A nanobody against a Xenorhabdus CopG-family ribbon-helix-helix protein

The site on this Xenorhabdus ribbon-helix-helix protein of the CopG family posed a problem of mixed chemistry. Its helices displayed leucine, valine, alanine and tyrosine beside acidic and basic side chains, so a binder had to cover nonpolar surface while accommodating the charges around it.

The target sequence was MTQDKHVRRSRLPRGMASKNPVMMRLSDDEYEELNVIAIRESRSMSSMARIIYLNAVKIALDGHVRCSNLPRRDRSKNKLVAMRLSNVELAELYLIAEREDRPISNMARILYLSSVENFR

The starting nanobody was QVQLQESGGGLVQPGGSLRLSCAASGSISSFRTVGWYRQPPGKQREWVATISRKGLTAYADSVKGRFAISRDNAKNTVYLQMNDLKPEDTAVYYCNARSSTRESWGQGTQVTVSS

Predicted starting complex, target first:
Amino acid sequence: MTQDKHVRRSRLPRGMASKNPVMMRLSDDEYEELNVIAIRESRSMSSMARIIYLNAVKIALDGHVRCSNLPRRDRSKNKLVAMRLSNVELAELYLIAEREDRPISNMARILYLSSVENFR
Amino acid sequence: QVQLQESGGGLVQPGGSLRLSCAASGSISSFRTVGWYRQPPGKQREWVATISRKGLTAYADSVKGRFAISRDNAKNTVYLQMNDLKPEDTAVYYCNARSSTRESWGQGTQVTVSS
């Protein structure tokens, strides 16, 4: 009655855990590409950015793939995109950022850019 | 279905130390990450420290340099060594284990830092 149900349902509400905004800067071209993908997938830009980003995190954590050498094209002012990460997702970002010796926002952008091609 | 059980909490004076344990009912190496989270009184749960399958570690800024996470695969246990404890570290501490598709939480252990 209590323990089996408790074990199967021992997660905290996701809304309470999903309050860690992580900002990344995209070029105008990168931002527009995200917008096109987000519209196609019927998602907000923030939600789509998070999905693309998380796909890269899975690869970086499991396969130990270096995420270090993505091209940077900055033709105009940088645009900010916020992603809302759960506490556990934030922990994963910190793990990768520590390994790569990079600031959190910079690491998030690199991870996002490493995966966006898979969504085009 | 892996079960997690925390232990090692208690009452300690400021500046003291405690070691928390998170024992898993199955192989701990099947998880991508294992981490510690805490919920201070009246506040939201917050991340503390995480260790990956390969031994990479990361810490929240508030505990960096004072806490150390480690794992013992033979014992299916993850530890949190907490040094130089402060009243602000008072919280229920939860263990979390996560694979690509599954997530498990323990029931928590109380840590109270009080003079």
């Amino acid at each position: 009655m209590t323990q089996d149900k408790h074990v199967r349902r021992s997660r905290l509400p996701r809304g309470m855990a999903s309050k860690n905004p992580v900002m990344m800067r995209l070029s105008d071209d990168e931002y527009e590409e995200l917008n096109v993908i987000a519209i196609r997938e019927s998602r907000s830009m923030s939600s789509m950015a998070r999905i693309i980003y998380l796909n890269a995190v899975k690869i970086a954590l499991d396969g130990h793939v270096r995420c270090s050498n993505l091209p940077r094209r900055d033709r105009s002012k940088n645009k900010l995109v916020a992603m809302r990460l759960s506490n556990v997702e934030l922990a994963e970002l910190y793990l990768i950022a520590e390994r790569e010796d990079r600031p959190i926002s910079n690491m998030a952008r690199i991870l996002y850019l490493s995966s966006v091609e898979n969504f085009r | 279905q892996v079960q997690l059980q925390e232990s090692g909490g208690g009452l300690v004076q400021p500046g003291g130390s405690l070691r928390l344990s998170c024992a898993a009912s199955g192989s701990i190496s099947s998880f991508r990450t294992v981490g510690w989270y805490r919920q201070p009184p009246g506040k939201q749960r917050e991340w503390v420290a995480t260790i990956s399958r390969k031994g990479l570690t990361a810490y929240a800024d508030s505990v960096k340099g004072r806490f150390a996470i480690s794992r013992d695969n033979a014992k299916n246990t993850v530890y949190l060594q907490m040094n130089d404890l402060k009243p602000e570290d008072t919280a229920v501490y939860y263990c979390n284990a996560r694979s690509s598709t599954r997530e498990s939480w323990g029931q928590g252990t109380q840590v109270t830092v009080s003079s």

All structures and effects described here came from computational prediction, and none was confirmed by experiment. Numbering runs sequentially along each chain and follows no antibody scheme. Each variant was made from the best design up to that point, the parent sequence, and compared with it.

At the outset, the nanobody's framework residues Y37, W47 and W105 lay against a patch formed by target N87, V88, A91 and Y94, and R45 made a backbone hydrogen bond to target N87. CDR2 covered the helix around target L95, while CDR1 and CDR3 each supplied a salt bridge.

The bottom line on A58Y, in CDR2, was much poorer predicted binding. The alanine had nestled against target Y94 and L95, and with tyrosine the complex could not be modelled reliably. A methyl group fits where helix and binder come close, and a phenol ring probably did not.

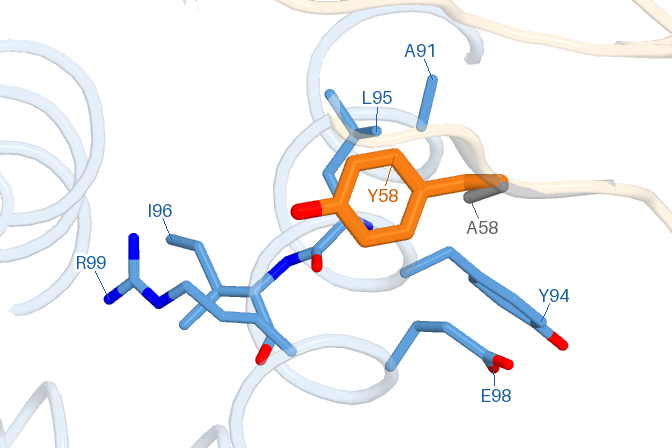
A58Y overlaid on the parent's pose near target Y94 and L95, with the old side chain gray, the new one orange and target residues blue. Here and below, any dashes link polar atoms that lie close in one sampled model; the text counts only contacts that most of the models share.

It seemed from the prediction that R32K, in CDR1, was strongly unfavorable to binding. The arginine had lain along target K58, L61 and D62, forming a salt bridge with D62, whereas the lysine variant found no dependable pose. Lysine keeps the charge but lacks the flat guanidinium group, though the contacts did not explain so large an effect.

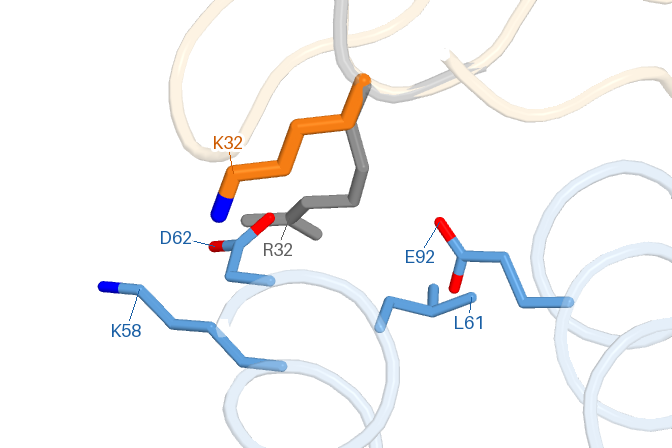
R32K overlaid on the parent's pose, with target K58, L61, D62 and E92.

R98N, in CDR3, appeared to leave the binder about equally potent in the model. Asparagine kept the arginine's contact with target V88 and replaced its salt bridge to target E92 with a hydrogen bond. The bridge from binder R32 to target D62 also disappeared, suggesting that neither ion pair was essential. The mutation was not kept.

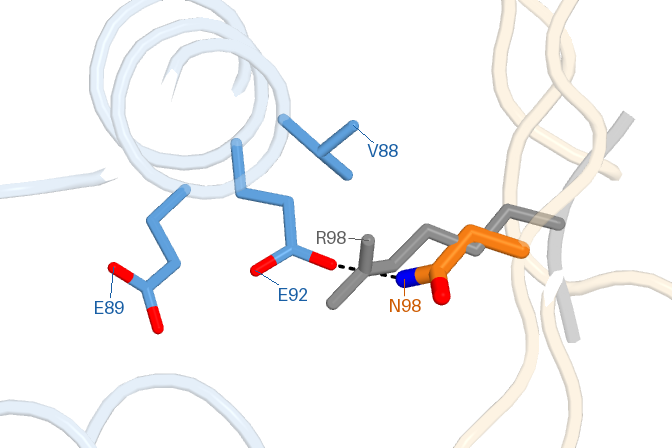
R98N beside target V88, E89 and E92.

The predicted affinity of the S100L variant came out even with the parent sequence. This CDR3 serine had no consistent partner, while leucine reached target K58 and the pose shifted. A lysine's hydrocarbon stem offers some nonpolar surface, but covering it brought no net gain, and serine stayed.

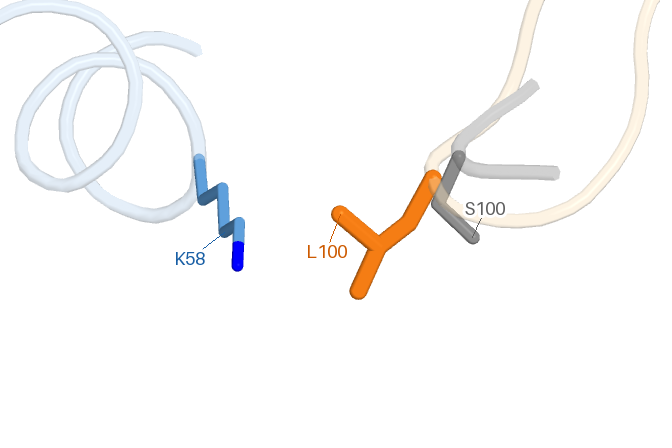
S100L beside target K58.

For R32K/T33L/A58Q/N96H, spanning all three CDRs, the bottom line was far poorer predicted binding. No trustworthy pose remained. Besides altering binder R32 and A58, the variant enlarged T33 and N96, which had grazed target L95 and V88 respectively. R32K had been damaging alone and might have sufficed, so the other mutations could not be judged.

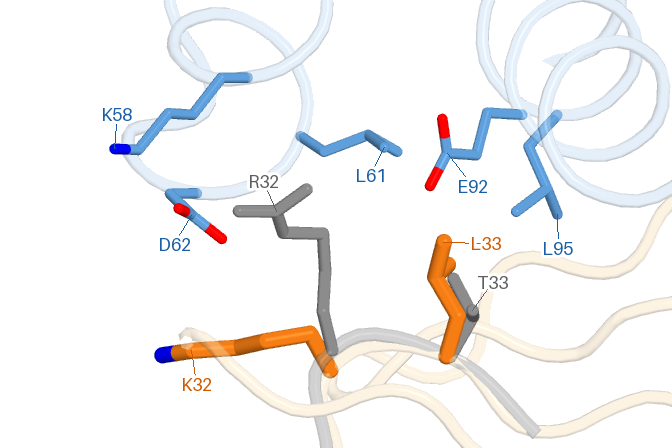
R32K and T33L overlaid on the parent's pose, with target K58, L61, D62, E92 and L95.

S100N seemed inconsequential for predicted binding and was not retained. Asparagine only brushed target K58, which serine had not engaged. Binder R45 gained contact with target P13, and binder R32 lost its bridge to target D62. This CDR3 position apparently tolerated polar and nonpolar side chains alike.

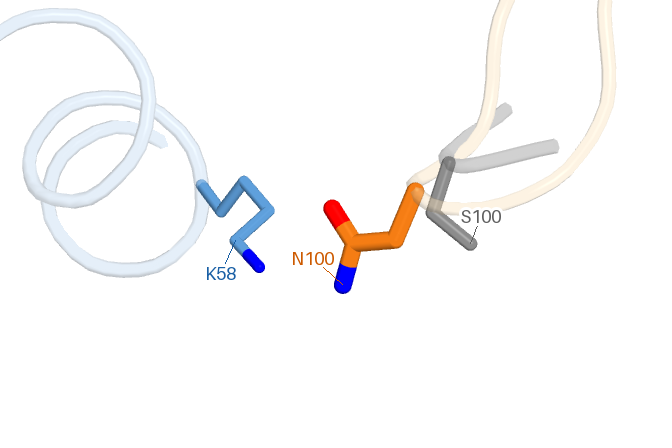
S100N beside target K58.

A58K was predicted to render the binder far less potent. Alanine's close fit against target Y94 and L95 gave way to a complex that could not be placed with confidence. Since an aromatic ring and a flexible cation had both fared badly here, size was the likeliest shared cause.

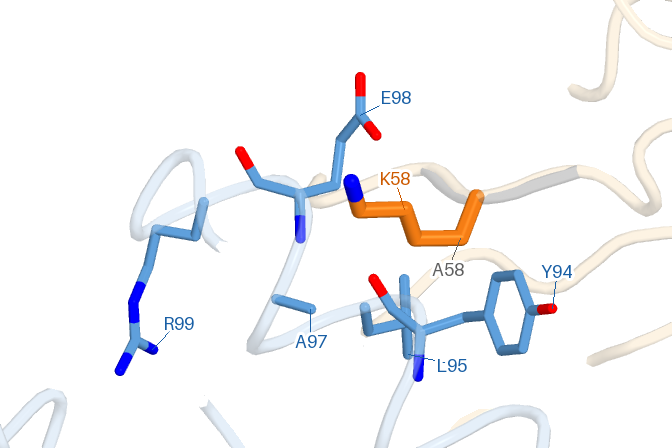
A58K overlaid on the parent's pose, with target Y94, L95, A97, E98 and R99.

The computed affinity of R32N/S52D/R53P/T57S came out ahead, and this variant became the parent sequence. In CDR1, N32 gave up the salt bridge and kept only a light touch on target L61. In CDR2, P53 lost the arginine's faint contact with target D62, while D52 still skimmed target L95, and S57 target L95 and E98. Packing against L95 passed from binder T50 to binder L56. Reduced positive charge or a stiffer loop might have helped, but no single mutation could be credited.

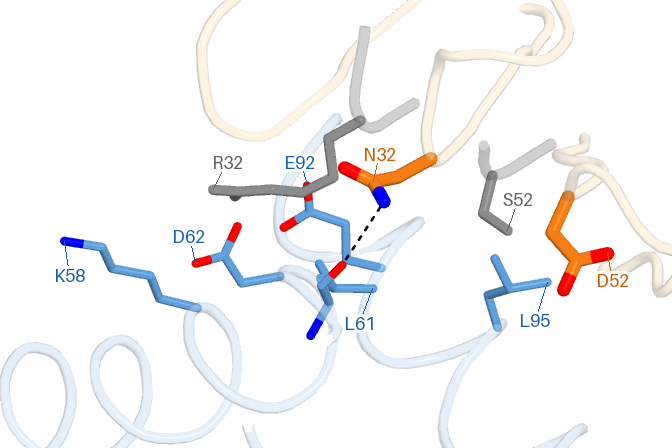
R32N and S52D with target K58, L61, D62, E92 and L95.

The bottom line on S57L was poorer predicted binding, so serine stayed. Both side chains made only glancing contact with target L95 and E98, which left the loss unexplained. Leucine may have added nonpolar surface at a point in CDR2 where it could not be buried.

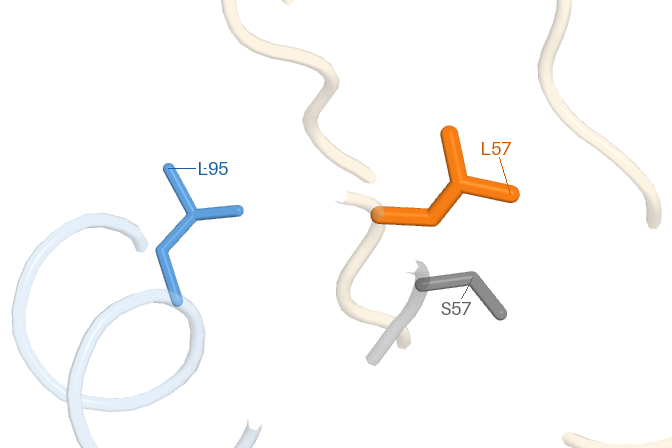
S57L beside target L95.

N32R/L56Q/R98L/S100T seemed unfavorable to binding in the model. The restored R32 rested on target L61 and now paired with target E92. Binder L98 kept contact with target V88 but could not bridge to E92, and T100, like serine, had no lasting partner. In CDR2, L56 had spanned target L95, E98 and R99, whereas glutamine held only R99. That lost nonpolar cover was a plausible cause, although it was not isolated.

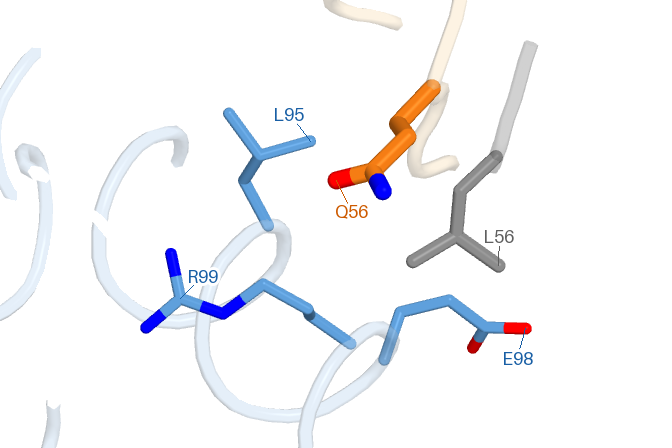
L56Q with target L95, E98 and R99.

R102L, in CDR3, left the binder about as potent as the parent sequence by prediction, and was set aside. Neither side chain engaged the target consistently, which probably explained why exchanging a charge for a hydrocarbon mattered so little.

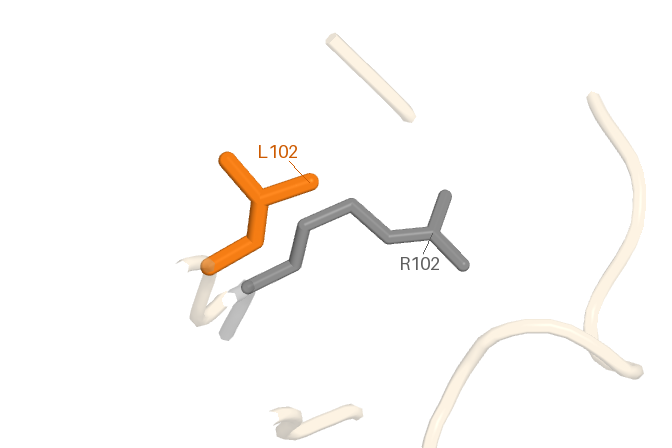
R102L, with no target residue near enough to be drawn.

The predicted affinity of N32K/D52T/L56E/S100P came out far behind. With no reliable pose, nothing could be said of what replaced the light contacts of binder N32 and D52, or the hold of binder L56 on target L95, E98 and R99. Lysine at 32 had been harmful before, glutamate at 56 would bring like charge near target E98, and proline could constrain CDR3. Any of these might have contributed.

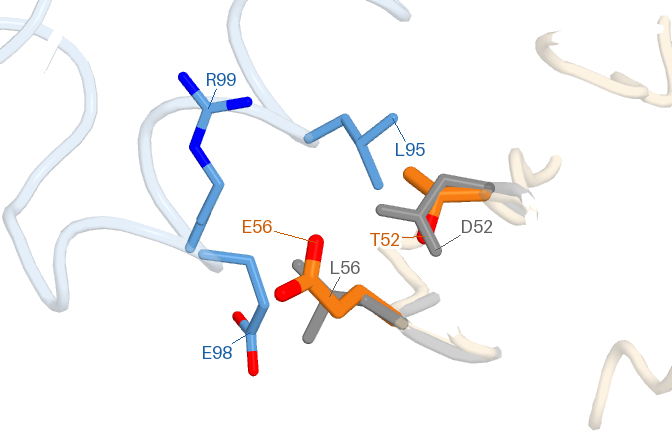
L56E and D52T overlaid on the parent's pose, with target L95, E98 and R99.

For E103D, the bottom line was essentially unchanged predicted binding, and glutamate stayed. Shortening this CDR3 side chain removed a marginal contact with target V88. A carboxylate has little to offer a valine, so little was presumably lost.

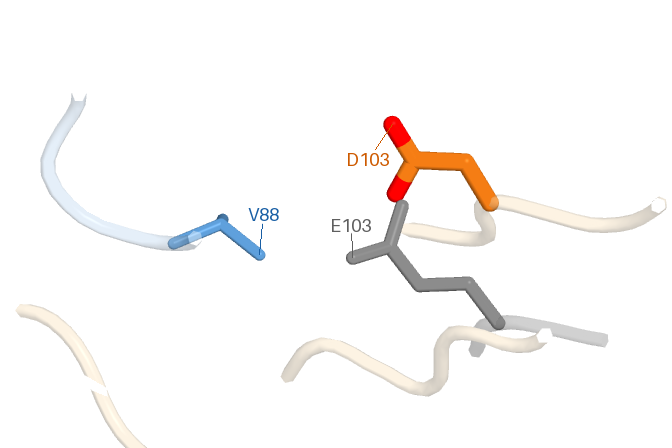
E103D near target V88.

N32R/P53R/L56E/S57T seemed, as modelled, unfavorable to binding. In a shifted pose, R32 lay against target L61 and regained its bridge to target D62, R53 brushed both, and T57 kept serine's faint contacts. Binder D52 settled against target L95, and binder R98 against target E92. E56, however, lost leucine's contacts with target E98 and R99 and merely grazed L95. The added contacts did not offset whatever was lost, and a polar residue at 56 was again a suspect without being proven responsible.

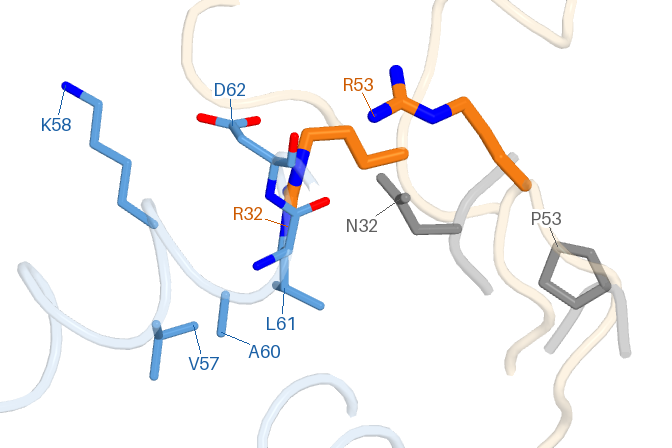
N32R and P53R with target V57, K58, A60, L61 and D62.

L56M was predicted to leave the binder equally potent, and leucine was retained. Methionine covered the same target residues, L95, E98 and R99, while binder D52 gained a salt bridge to R99 without net benefit. Either nonpolar side chain could apparently lie across the target's leucine and the stems of its charged neighbors.

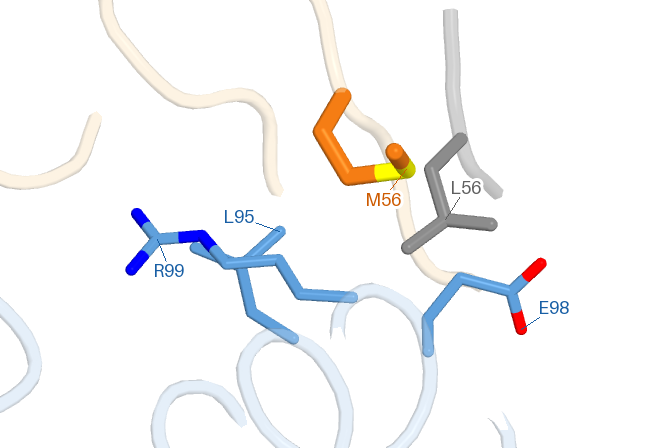
L56M with target L95, E98 and R99.

The computed affinity of N32L/T50N/A58N/Y59F fell far behind that of the parent sequence, and no convincing pose emerged. Binder N32 had lightly touched target L61, T50 target A91 and L95, and Y59 target Y94. Enlarging A58 against target Y94 and L95 fitted the earlier pattern of crowding, though the accompanying mutations prevented a firm assignment.

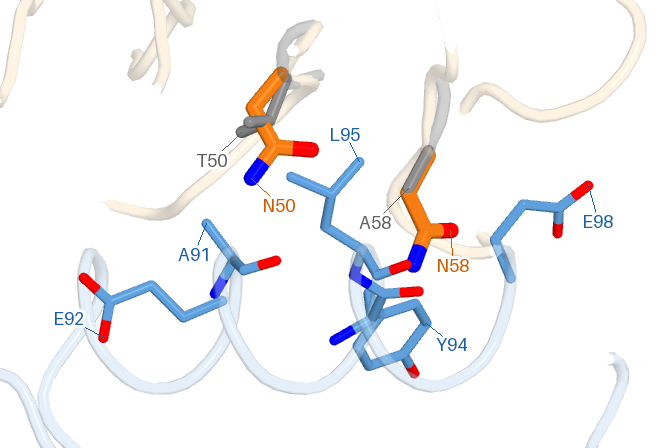
A58N and T50N overlaid on the parent's pose, with target A91, E92, Y94, L95 and E98.

The bottom line on R98S was improved predicted binding, and it was carried forward. Arginine had leaned on target V88 and bridged to target E92, whereas serine only skimmed both, and binder T50 regained its packing against target L95. Removing the long side chain perhaps let the binder seat better on the helix. Asparagine had been neutral in an earlier parent, and leucine was tried only in combination, so the gain might have required a residue as small as serine.

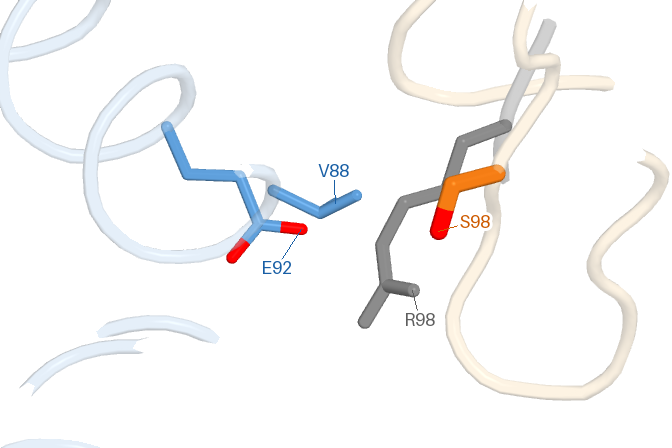
R98S beside target V88 and E92.

The best design overall carried R32N/S52D/R53P/T57S/R98S. It was predicted to bind far better than the starting nanobody, with moderate confidence in the modelled interface.

Its sequence was QVQLQESGGGLVQPGGSLRLSCAASGSISSFNTVGWYRQPPGKQREWVATIDPKGLSAYADSVKGRFAISRDNAKNTVYLQMNDLKPEDTAVYYCNASSSTRESWGQGTQVTVSS

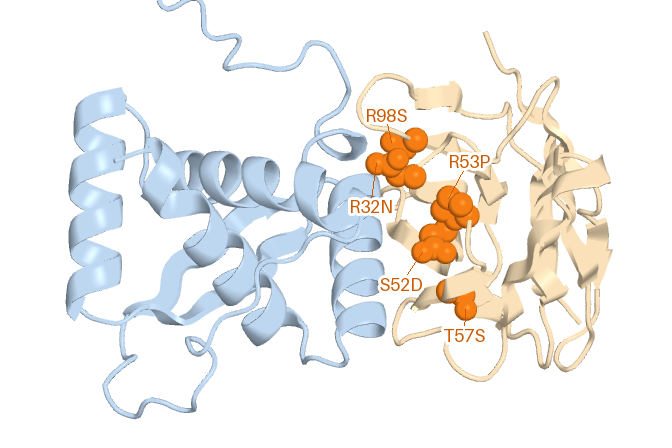
The whole final complex, with the target pale blue, the binder pale orange and side chains that differ from the start as orange spheres.

Taken together, the predictions favored close, largely nonpolar cover of the target helix from N87 to R99. Binder Y37 and W105 lay on target V88, W47 on target L90, A91 and Y94, and the R45 backbone bond held target N87, although these framework positions were never varied. Binder T50, D52, L56 and A58 surrounded target L95, while N32 met target L61 and Q44 met target K19.

Among binder positions, the predictions favored alanine at 58, leucine or methionine at 56, and serine at 98, with asparagine at 32 supported only as part of a group. Positions 100, 102 and 103 were indifferent to the single mutations tried. They argued against larger residues at 58, lysine at 32, leucine at 57 and, less certainly, polar residues at 56. Despite the target's many charges, the predictions favored a snug fit over added salt bridges.